Biochemist: The target is the ABM domain of SchA from Streptomyces halstedii: VRVVLMLDIRDGTQAEVLDAYERMSDRVAAVPGHISDQLCQSLENPTQWLITSEWESAPEFLAWANSEEHLEMVRPLEPYVRGTHSMRYSVL

The starting binder is a nanobody, numbered sequentially along its chain: QLQLVESGGGLVQAGGSLRLSCTASGSVTEMGWFRQGPGKEREFVAYIFIASGITYYADSVKGRFTISRDNAKNTLYLQMNSLKSEDTAVYYCAANTQGSLGYSVWGKGTRVTVSS

Predicted starting complex, target first:
Amino acid sequence: VRVVLMLDIRDGTQAEVLDAYERMSDRVAAVPGHISDQLCQSLENPTQWLITSEWESAPEFLAWANSEEHLEMVRPLEPYVRGTHSMRYSVL
Amino acid sequence: QLQLVESGGGLVQAGGSLRLSCTASGSVTEMGWFRQGPGKEREFVAYIFIASGITYYADSVKGRFTISRDNAKNTLYLQMNSLKSEDTAVYYCAANTQGSLGYSVWGKGTRVTVSS
Repeated sequence: VRVVLMLDIRDGTQAEVLDAYERMSDRVAAVPGHISDQLCQSLENPTQWLITSEWESAPEFLAWANSEEHLEMVRPLEPYVRGTHSMRYSVL
Repeated sequence: QLQLVESGGGLVQAGGSLRLSCTASGSVTEMGWFRQGPGKEREFVAYIFIASGITYYADSVKGRFTISRDNAKNTLYLQMNSLKSEDTAVYYCAANTQGSLGYSVWGKGTRVTVSS
């Protein structure tokens, strides 16, 4: 399963977002079923970012995504994000 | 505001069956069932993506539980067969509105008790 999380980032917070992402990514790497993630910034709109991730299965991703652990992991990022939109894909 | 209302819980003998229902008041992209047993953390049971009909199940319920939906009624079902005492829990319906990674809208829950 590939997950795409689109993020609308507050102006002037790029360094803070990168630091928060690195801490979150380190923790998420230990979650069962997590394969990889990548943080990307839009070349066309600098406040539009995305995190793309791959998981061994949708149940493992959704178990984490709906856990208290997930809420704790993403809290450092929350001050810098104005909004999010998520999509899930099957890997063909 | 999106609301989810569960029903269908009750007392049932081990080996028996129940069907849970969850009605959504608005549009959702995916819905699922979670449960919380006595003294345990809330755990995933099953979910469905609304448009595709693709379903997933926790290993502990695979082959015994079936998730389905009725588009006309905007209602999610969980058919629970071959019930065991460890299935005793409050069952929660939850939905994703695409605003976050996890489910952002949750029902109040319906209690299922499986007796031996």

Where do they meet?

Structural biologist: The complexes are modelled, so structures and binding outcomes alike are predictions, not measurements. The binder's Phe34, Phe44, Tyr47, Tyr56 and Trp106 cover a target helix spanning Ala58 to Asn66. Its CDR3 loop follows a target strand from Thr84 to Arg88.

Biochemist: Binder Glu30 forms a salt bridge with target Arg88. Does Glu30→Trp weaken the interaction?

Structural biologist: No, predicted binding is essentially unaffected. Tryptophan rests against target Leu62, Asn66 and Arg88, perhaps making up for the lost charge pair. The starting sequence remains the working design.

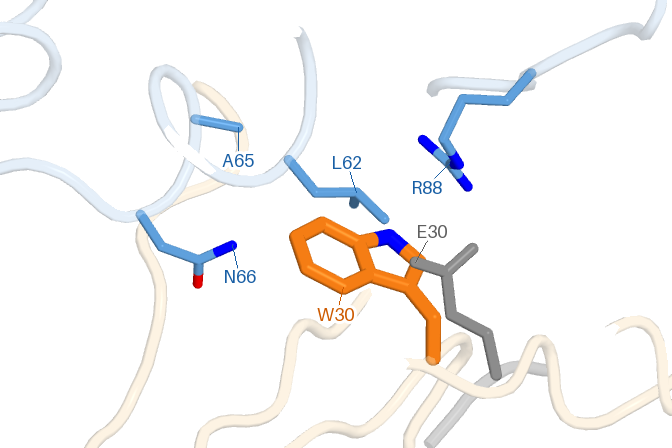
Glu30→Trp, with the old side chain gray, the new one orange, and target Leu62, Asn66 and Arg88 blue. The close-ups each come from a single predicted structure, whose polar contacts are dashed; the text counts only contacts that most of the models share.

Biochemist: Binder Thr97 has no lasting contact, while Ser100 hydrogen-bonds through its backbone to target Ser86. Good or bad for binding: Thr97→Asp with Ser100→Arg?

Structural biologist: Neither, as modelled, so neither is kept. Aspartate stays unengaged and arginine only brushes the target strand, so apparently neither charge finds a partner.

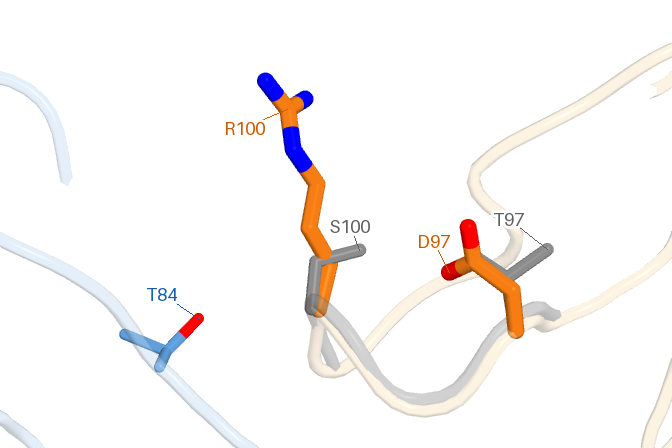
Thr97→Asp and Ser100→Arg, with target Thr84.

Biochemist: Binder Leu101 nestles among target Leu5, Phe61, Trp64 and His70. Does Leu101→His, with the neighbouring Ser100→Gln, make a stronger binder or a weaker one?

Structural biologist: Neither; it is predicted to bind equivalently, and the working design stands. Histidine keeps those neighbours and hydrogen-bonds to target Ser86, while glutamine skims the strand. This spot seems to tolerate a polar ring.

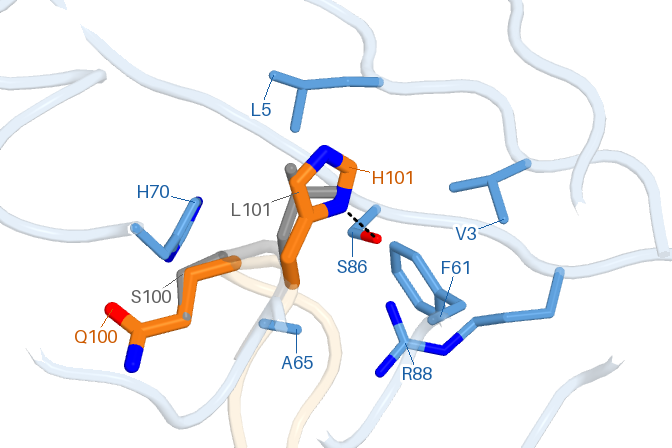
Ser100→Gln and Leu101→His, with target Leu5, Phe61, His70 and Ser86.

Biochemist: Binder Gln98 lies against target His85 and pairs backbones with Ser86. Does Gln98→Leu weaken the interaction?

Structural biologist: Yes, predicted binding falls sharply. No reliable pose emerges, so I can only infer that this strand edge prefers a side chain capable of hydrogen bonding.

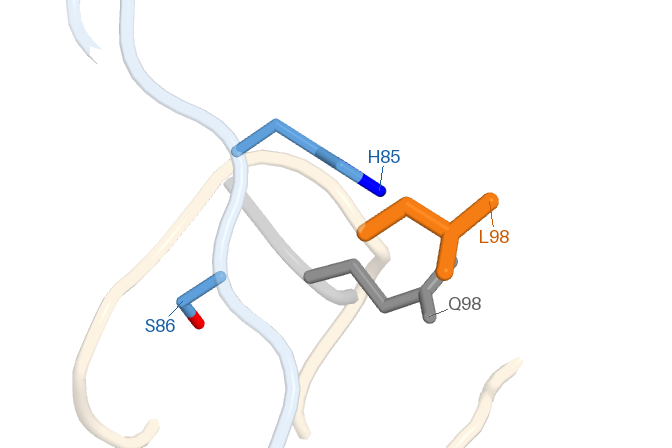
Gln98→Leu, with target His85 and Ser86.

Biochemist: Binder Phe49 leans on target Arg88, binder Asn96 grazes Ser86 and Arg88, and binder Gly102 grazes Ala65 and Asn66. Good or bad: Phe49→Glu, Asn96→Glu and Gly102→Tyr?

Structural biologist: Very bad, in the prediction, with no dependable placement. Lost aromatic packing, added charge or a crowded loop could each be responsible.

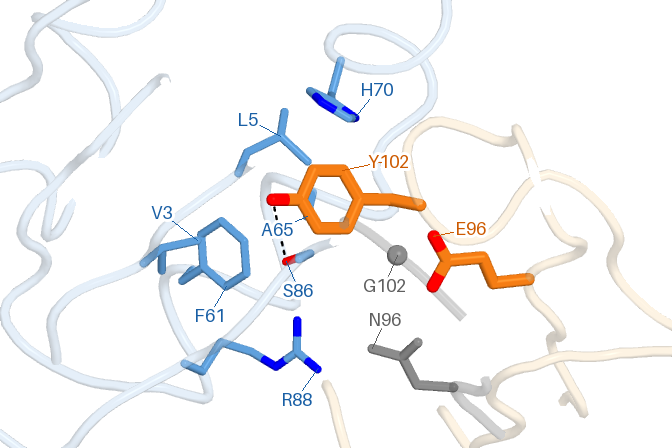
Asn96→Glu and Gly102→Tyr, with target Phe61, Ala65, Ser86 and Arg88.

Biochemist: Binder Tyr103 touches target Asn66 and bonds to it through the backbone; binder Ser104 has no steady partner, and Asn96 only glancing ones. Stronger or weaker with Asn96→Tyr, Tyr103→Lys and Ser104→Thr?

Structural biologist: A far stronger predicted binder, and the new working design. Tyrosine lies against target Ser86 and Arg88, hydrogen-bonding to the latter. Lysine is unengaged, but threonine takes over packing and hydrogen bonding at target Asn66. The trio plausibly secures the strand while retaining the helix, though this round cannot divide the credit.

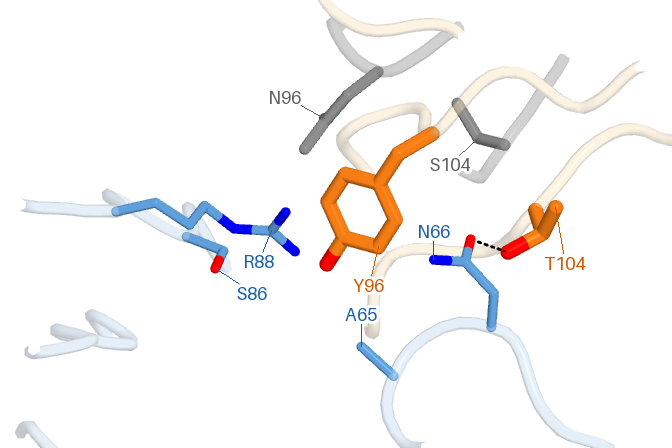
Asn96→Tyr and Ser104→Thr, with target Asn66, Ser86 and Arg88.

Biochemist: Binder Gln98 now contacts target His85 and Ser86, hydrogen-bonding to the latter's backbone. Does Gln98→His weaken the interaction?

Structural biologist: No, the modelled interaction tightens slightly, and histidine is carried forward. It makes the same contacts, so they don't explain the small gain.

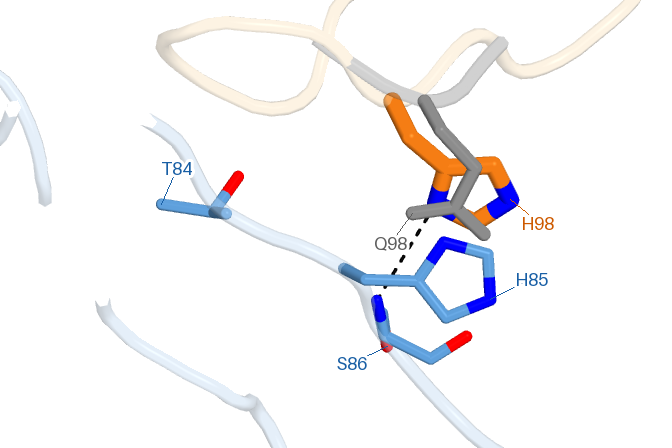
Gln98→His, with target Thr84, His85 and Ser86.

Biochemist: Binder Tyr47 sits against target Leu62. Good or bad: Tyr47→Gln?

Structural biologist: Very bad for predicted binding, and no trustworthy pose results. A flexible amide probably covers that hydrophobic helix residue less well than a broad ring does.

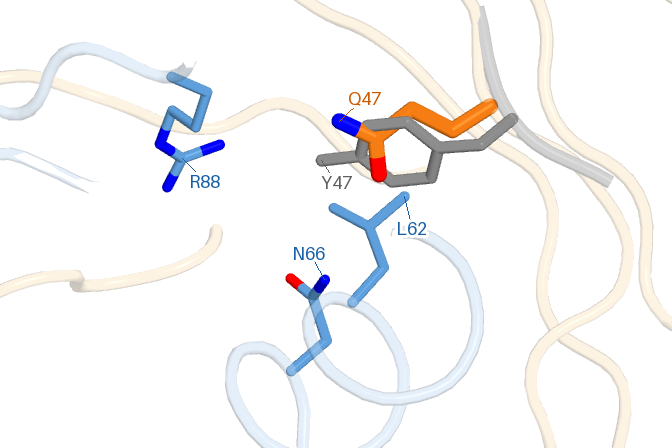
Tyr47→Gln, with target Leu62, Asn66 and Arg88.

Biochemist: Binder His98 holds target His85 and Ser86, and binder Gly99 makes backbone hydrogen bonds to Thr84. Stronger or weaker with His98→Tyr and Gly99→Tyr?

Structural biologist: Far weaker, by the prediction. Binder Tyr98 hydrogen-bonds to target His85 but leaves Ser86, and binder Tyr99 has no lasting contact. The added bulk may pull the loop off the strand.

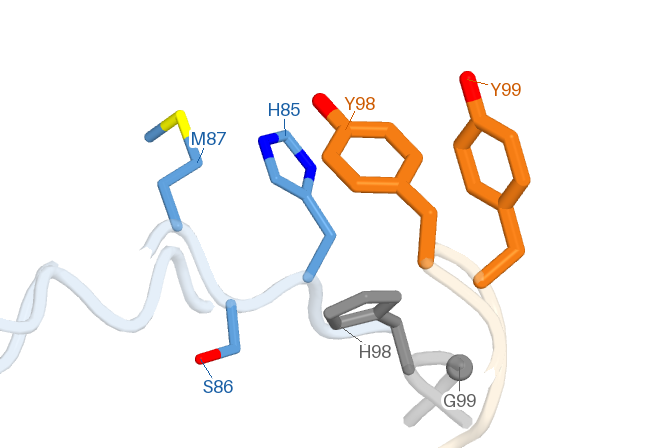
His98→Tyr and Gly99→Tyr, with target His85, Ser86 and Met87, the old binder overlaid on the new pose.

Biochemist: Binder Tyr96 rests on target Arg88, with binder His98 along the same strand. Does reverting both, Tyr96→Asn and His98→Gln, weaken the interaction?

Structural biologist: Yes, it is computed to weaken. Asparagine bonds to target Asn66 instead, glutamine merely grazes Thr84, and binder Gly99 loses its backbone bonds. The loop seems to slip from its place on the strand.

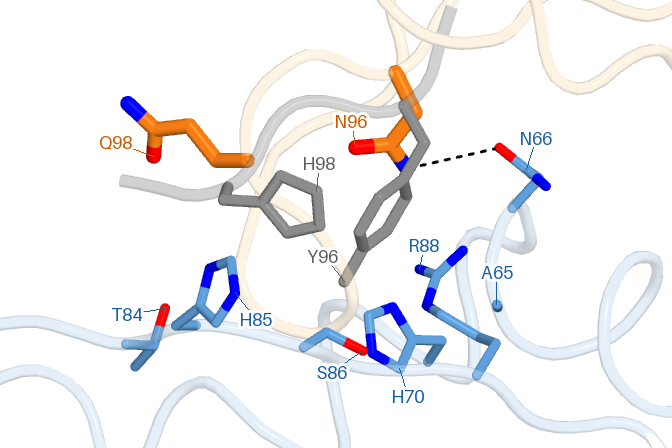
Tyr96→Asn and His98→Gln, with target Asn66, Thr84, His85 and Arg88.

Biochemist: Take those same strand contacts, plus binder Ser100, which skims target Val81 through Thr84. Good or bad: Tyr96→Leu, His98→Gln and Ser100→Tyr?

Structural biologist: Neither good nor bad in the model, so the working design stays. Leucine and the new tyrosine touch only lightly, while glutamine holds target His85 and Ser86. Binder Leu101 gains contacts with target Leu77 and Thr84, which may offset the lost ring.

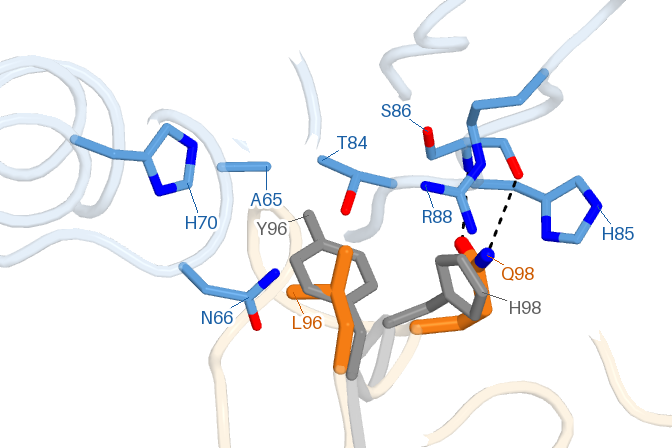
Tyr96→Leu and His98→Gln, with target Asn66, His85, Ser86 and Arg88.

Biochemist: And Tyr96→Asn alone, taking the binder's ring off target Arg88: stronger or weaker?

Structural biologist: A weaker predicted binder. Asparagine hardly reaches target Asn66, binder His98 loses its packing, and Gly99 its backbone pairing. This isolates a contribution from tyrosine, which probably helps position the loop.

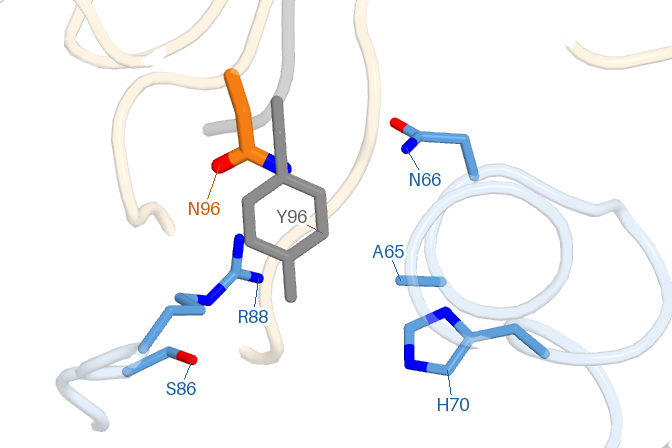
Tyr96→Asn, with target Asn66, Ser86 and Arg88.

Biochemist: Binder His98 engages target His85 and Ser86, whereas binder Ser100 only skims the strand. Do His98→Tyr and Ser100→Gln weaken the interaction?

Structural biologist: Yes, greatly, as computed. Yet tyrosine keeps histidine's contacts and glutamine brushes target Thr84. Binder Tyr56 leaves target Pro59 and binder Gly99 loses a bond to Thr84, but the contacts hardly explain so large a drop.

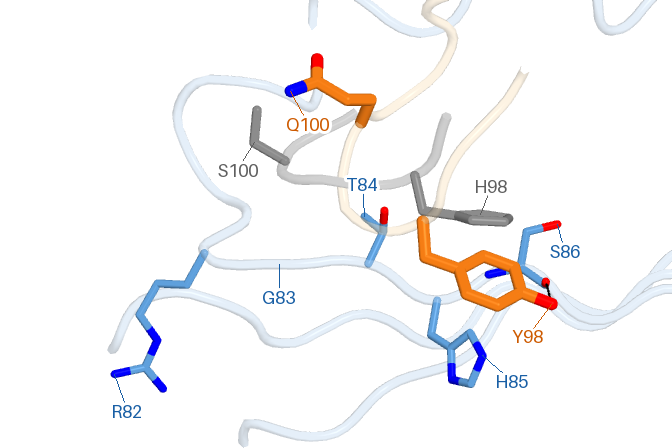
His98→Tyr and Ser100→Gln, with target Thr84, His85 and Ser86.

Biochemist: Binder Phe49 spans target Leu62 and Arg88, while binder Lys103 just reaches Leu71. Good or bad: Phe49→Val with Lys103→Val?

Structural biologist: Very bad, the prediction says, and the pose is uncertain. Valine may be too short to bridge helix and strand as phenylalanine does, though neither substitution is tested alone.

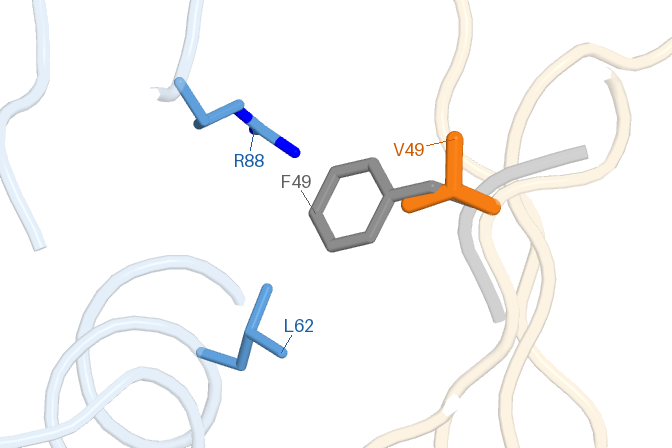
Phe49→Val, with target Leu62 and Arg88.

Biochemist: His98→Ser shortens the binder side chain lying on target His85 and Ser86. Stronger or weaker?

Structural biologist: Weaker, as modelled. Serine hydrogen-bonds to target His85 but loses the packing, and binder Gly99 releases target Thr84. Polarity without reach seems insufficient.

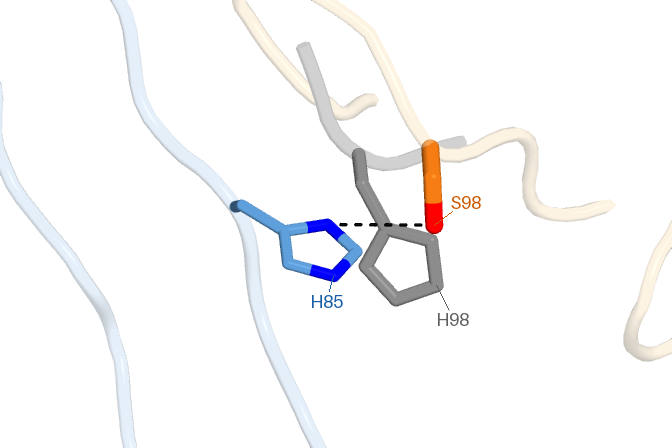
His98→Ser, with target His85, the old binder overlaid on the new pose.

Biochemist: Binder His98 has those strand contacts, and Ser100 only its light touch on target Val81 through Thr84. Do His98→Gln and Ser100→Leu weaken the interaction?

Structural biologist: No, the predicted interaction tightens, and both enter the working design. Glutamine preserves histidine's contacts. Leucine settles against target Glu78, Val81 and Arg82, and its backbone hydrogen-bonds to Thr84. Covering valine and the carbon stems of the charged residues plausibly helps, although leucine's effect isn't isolated.

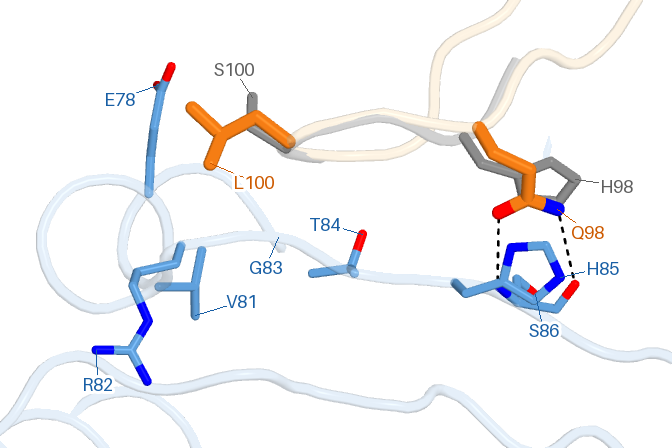
His98→Gln and Ser100→Leu, with target Glu78, Val81, Arg82, Thr84 and His85.

Biochemist: Binder Leu100 covers that patch, Glu30 pairs with target Arg88, and binder Thr104 holds Asn66. Good or bad: Glu30→Asp, Leu100→Ser and Thr104→Ser?

Structural biologist: Neither, by prediction, and none is kept. Binder Asp30 retains the salt bridge and Ser104 the hydrogen bond, but Ser100 gives up the patch. Binder Leu101 picks up target Val81 and Thr84, perhaps compensating, so binder Leu100 looks dispensable in this combination.

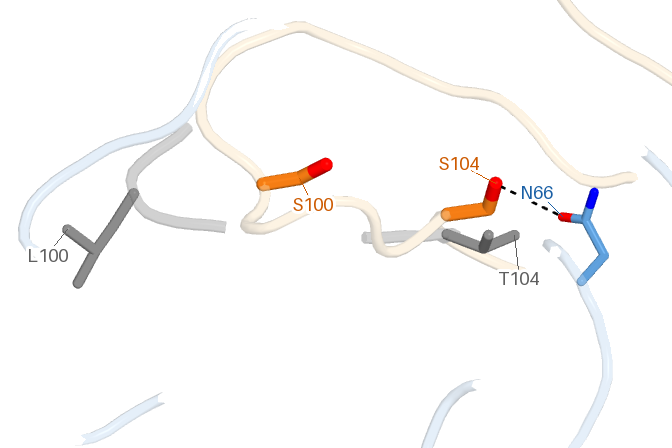
Leu100→Ser and Thr104→Ser, with target Asn66, the old binder overlaid on the new pose.

Biochemist: Binder Tyr96 lies across target Ser86 and Arg88. Is the Tyr96→Met variant stronger or weaker?

Structural biologist: Weaker, in the model. Methionine contacts target Ala65 instead, binder Phe49 leaves Arg88, and binder Gln98 loses its bond to Ser86. A flexible chain probably supports this arrangement less well than a flat ring.

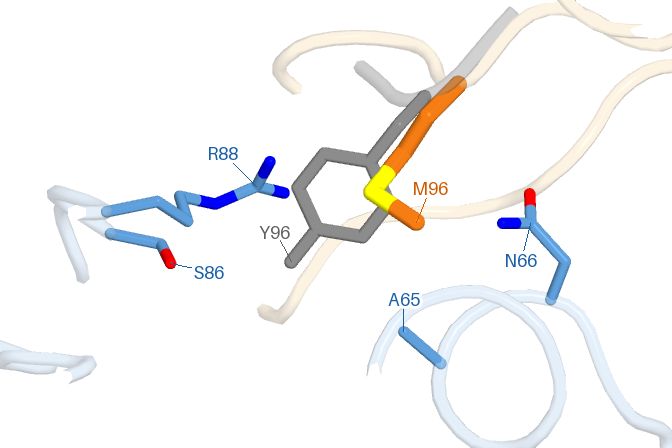
Tyr96→Met, with target Ala65, Ser86 and Arg88.

Biochemist: Binder Tyr47 covers target Leu62, while binder Gly99 and Leu100 bond to Thr84, the leucine also covering the Val81 patch. Do Tyr47→Asn, Gly99→Val and Leu100→Asp weaken the interaction?

Structural biologist: Yes, predicted binding drops steeply. Asparagine still touches target Leu62, valine only grazes Thr84, and aspartate moves to Leu5 and Ser86, forming a salt bridge with Arg88. That bridge apparently cannot repay the lost backbone pairing and packing, including binder Phe49's.

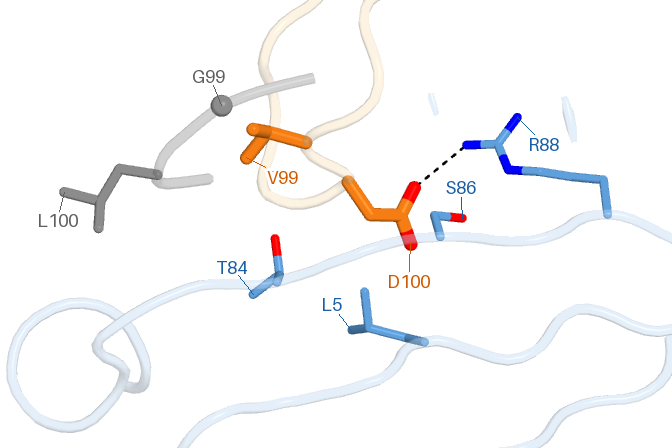
Gly99→Val and Leu100→Asp, with target Leu5, Thr84, Ser86 and Arg88, the old binder overlaid on the new pose.

Biochemist: Which design comes out best overall?

Structural biologist: The one carrying Asn96→Tyr, Ser100→Leu, Tyr103→Lys and Ser104→Thr, with position 98 back at glutamine. It has a confidently modelled interface and is predicted to bind far better than the start: QLQLVESGGGLVQAGGSLRLSCTASGSVTEMGWFRQGPGKEREFVAYIFIASGITYYADSVKGRFTISRDNAKNTLYLQMNSLKSEDTAVYYCAAYTQGLLGKTVWGKGTRVTVSS

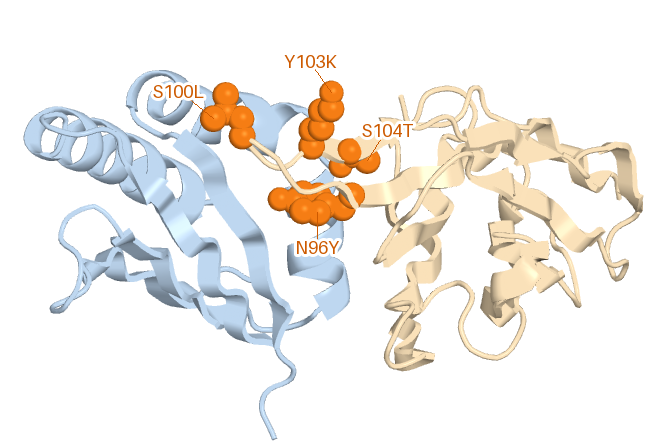
The whole final complex, target pale blue and binder pale orange, with side chains that differ from the start as orange spheres.

Biochemist: So what does this target want from a binder?

Structural biologist: The predictions favor holding helix and strand together. Aromatic binder residues suit that task: Tyr47 on target Leu62, Phe49 between target Leu62 and Arg88, and Tyr96 on target Ser86 and Arg88. At 96, asparagine and methionine each lose ground, while leucine breaks even alongside other substitutions. At 104, a small hydroxyl side chain can hydrogen-bond to target Asn66.

Along the strand, they favor glutamine or histidine at binder position 98 and glycine at 99, whose backbone pairs with target Thr84. Leucine at 100 adds packing around target Val81, though that position is more forgiving, as is binder position 30.

They argue against leucine or serine at 98 and glutamine at 47. Tyrosine at 98, larger residues at 99 and replacements for Phe49 also look risky, although that evidence comes only from combined substitutions.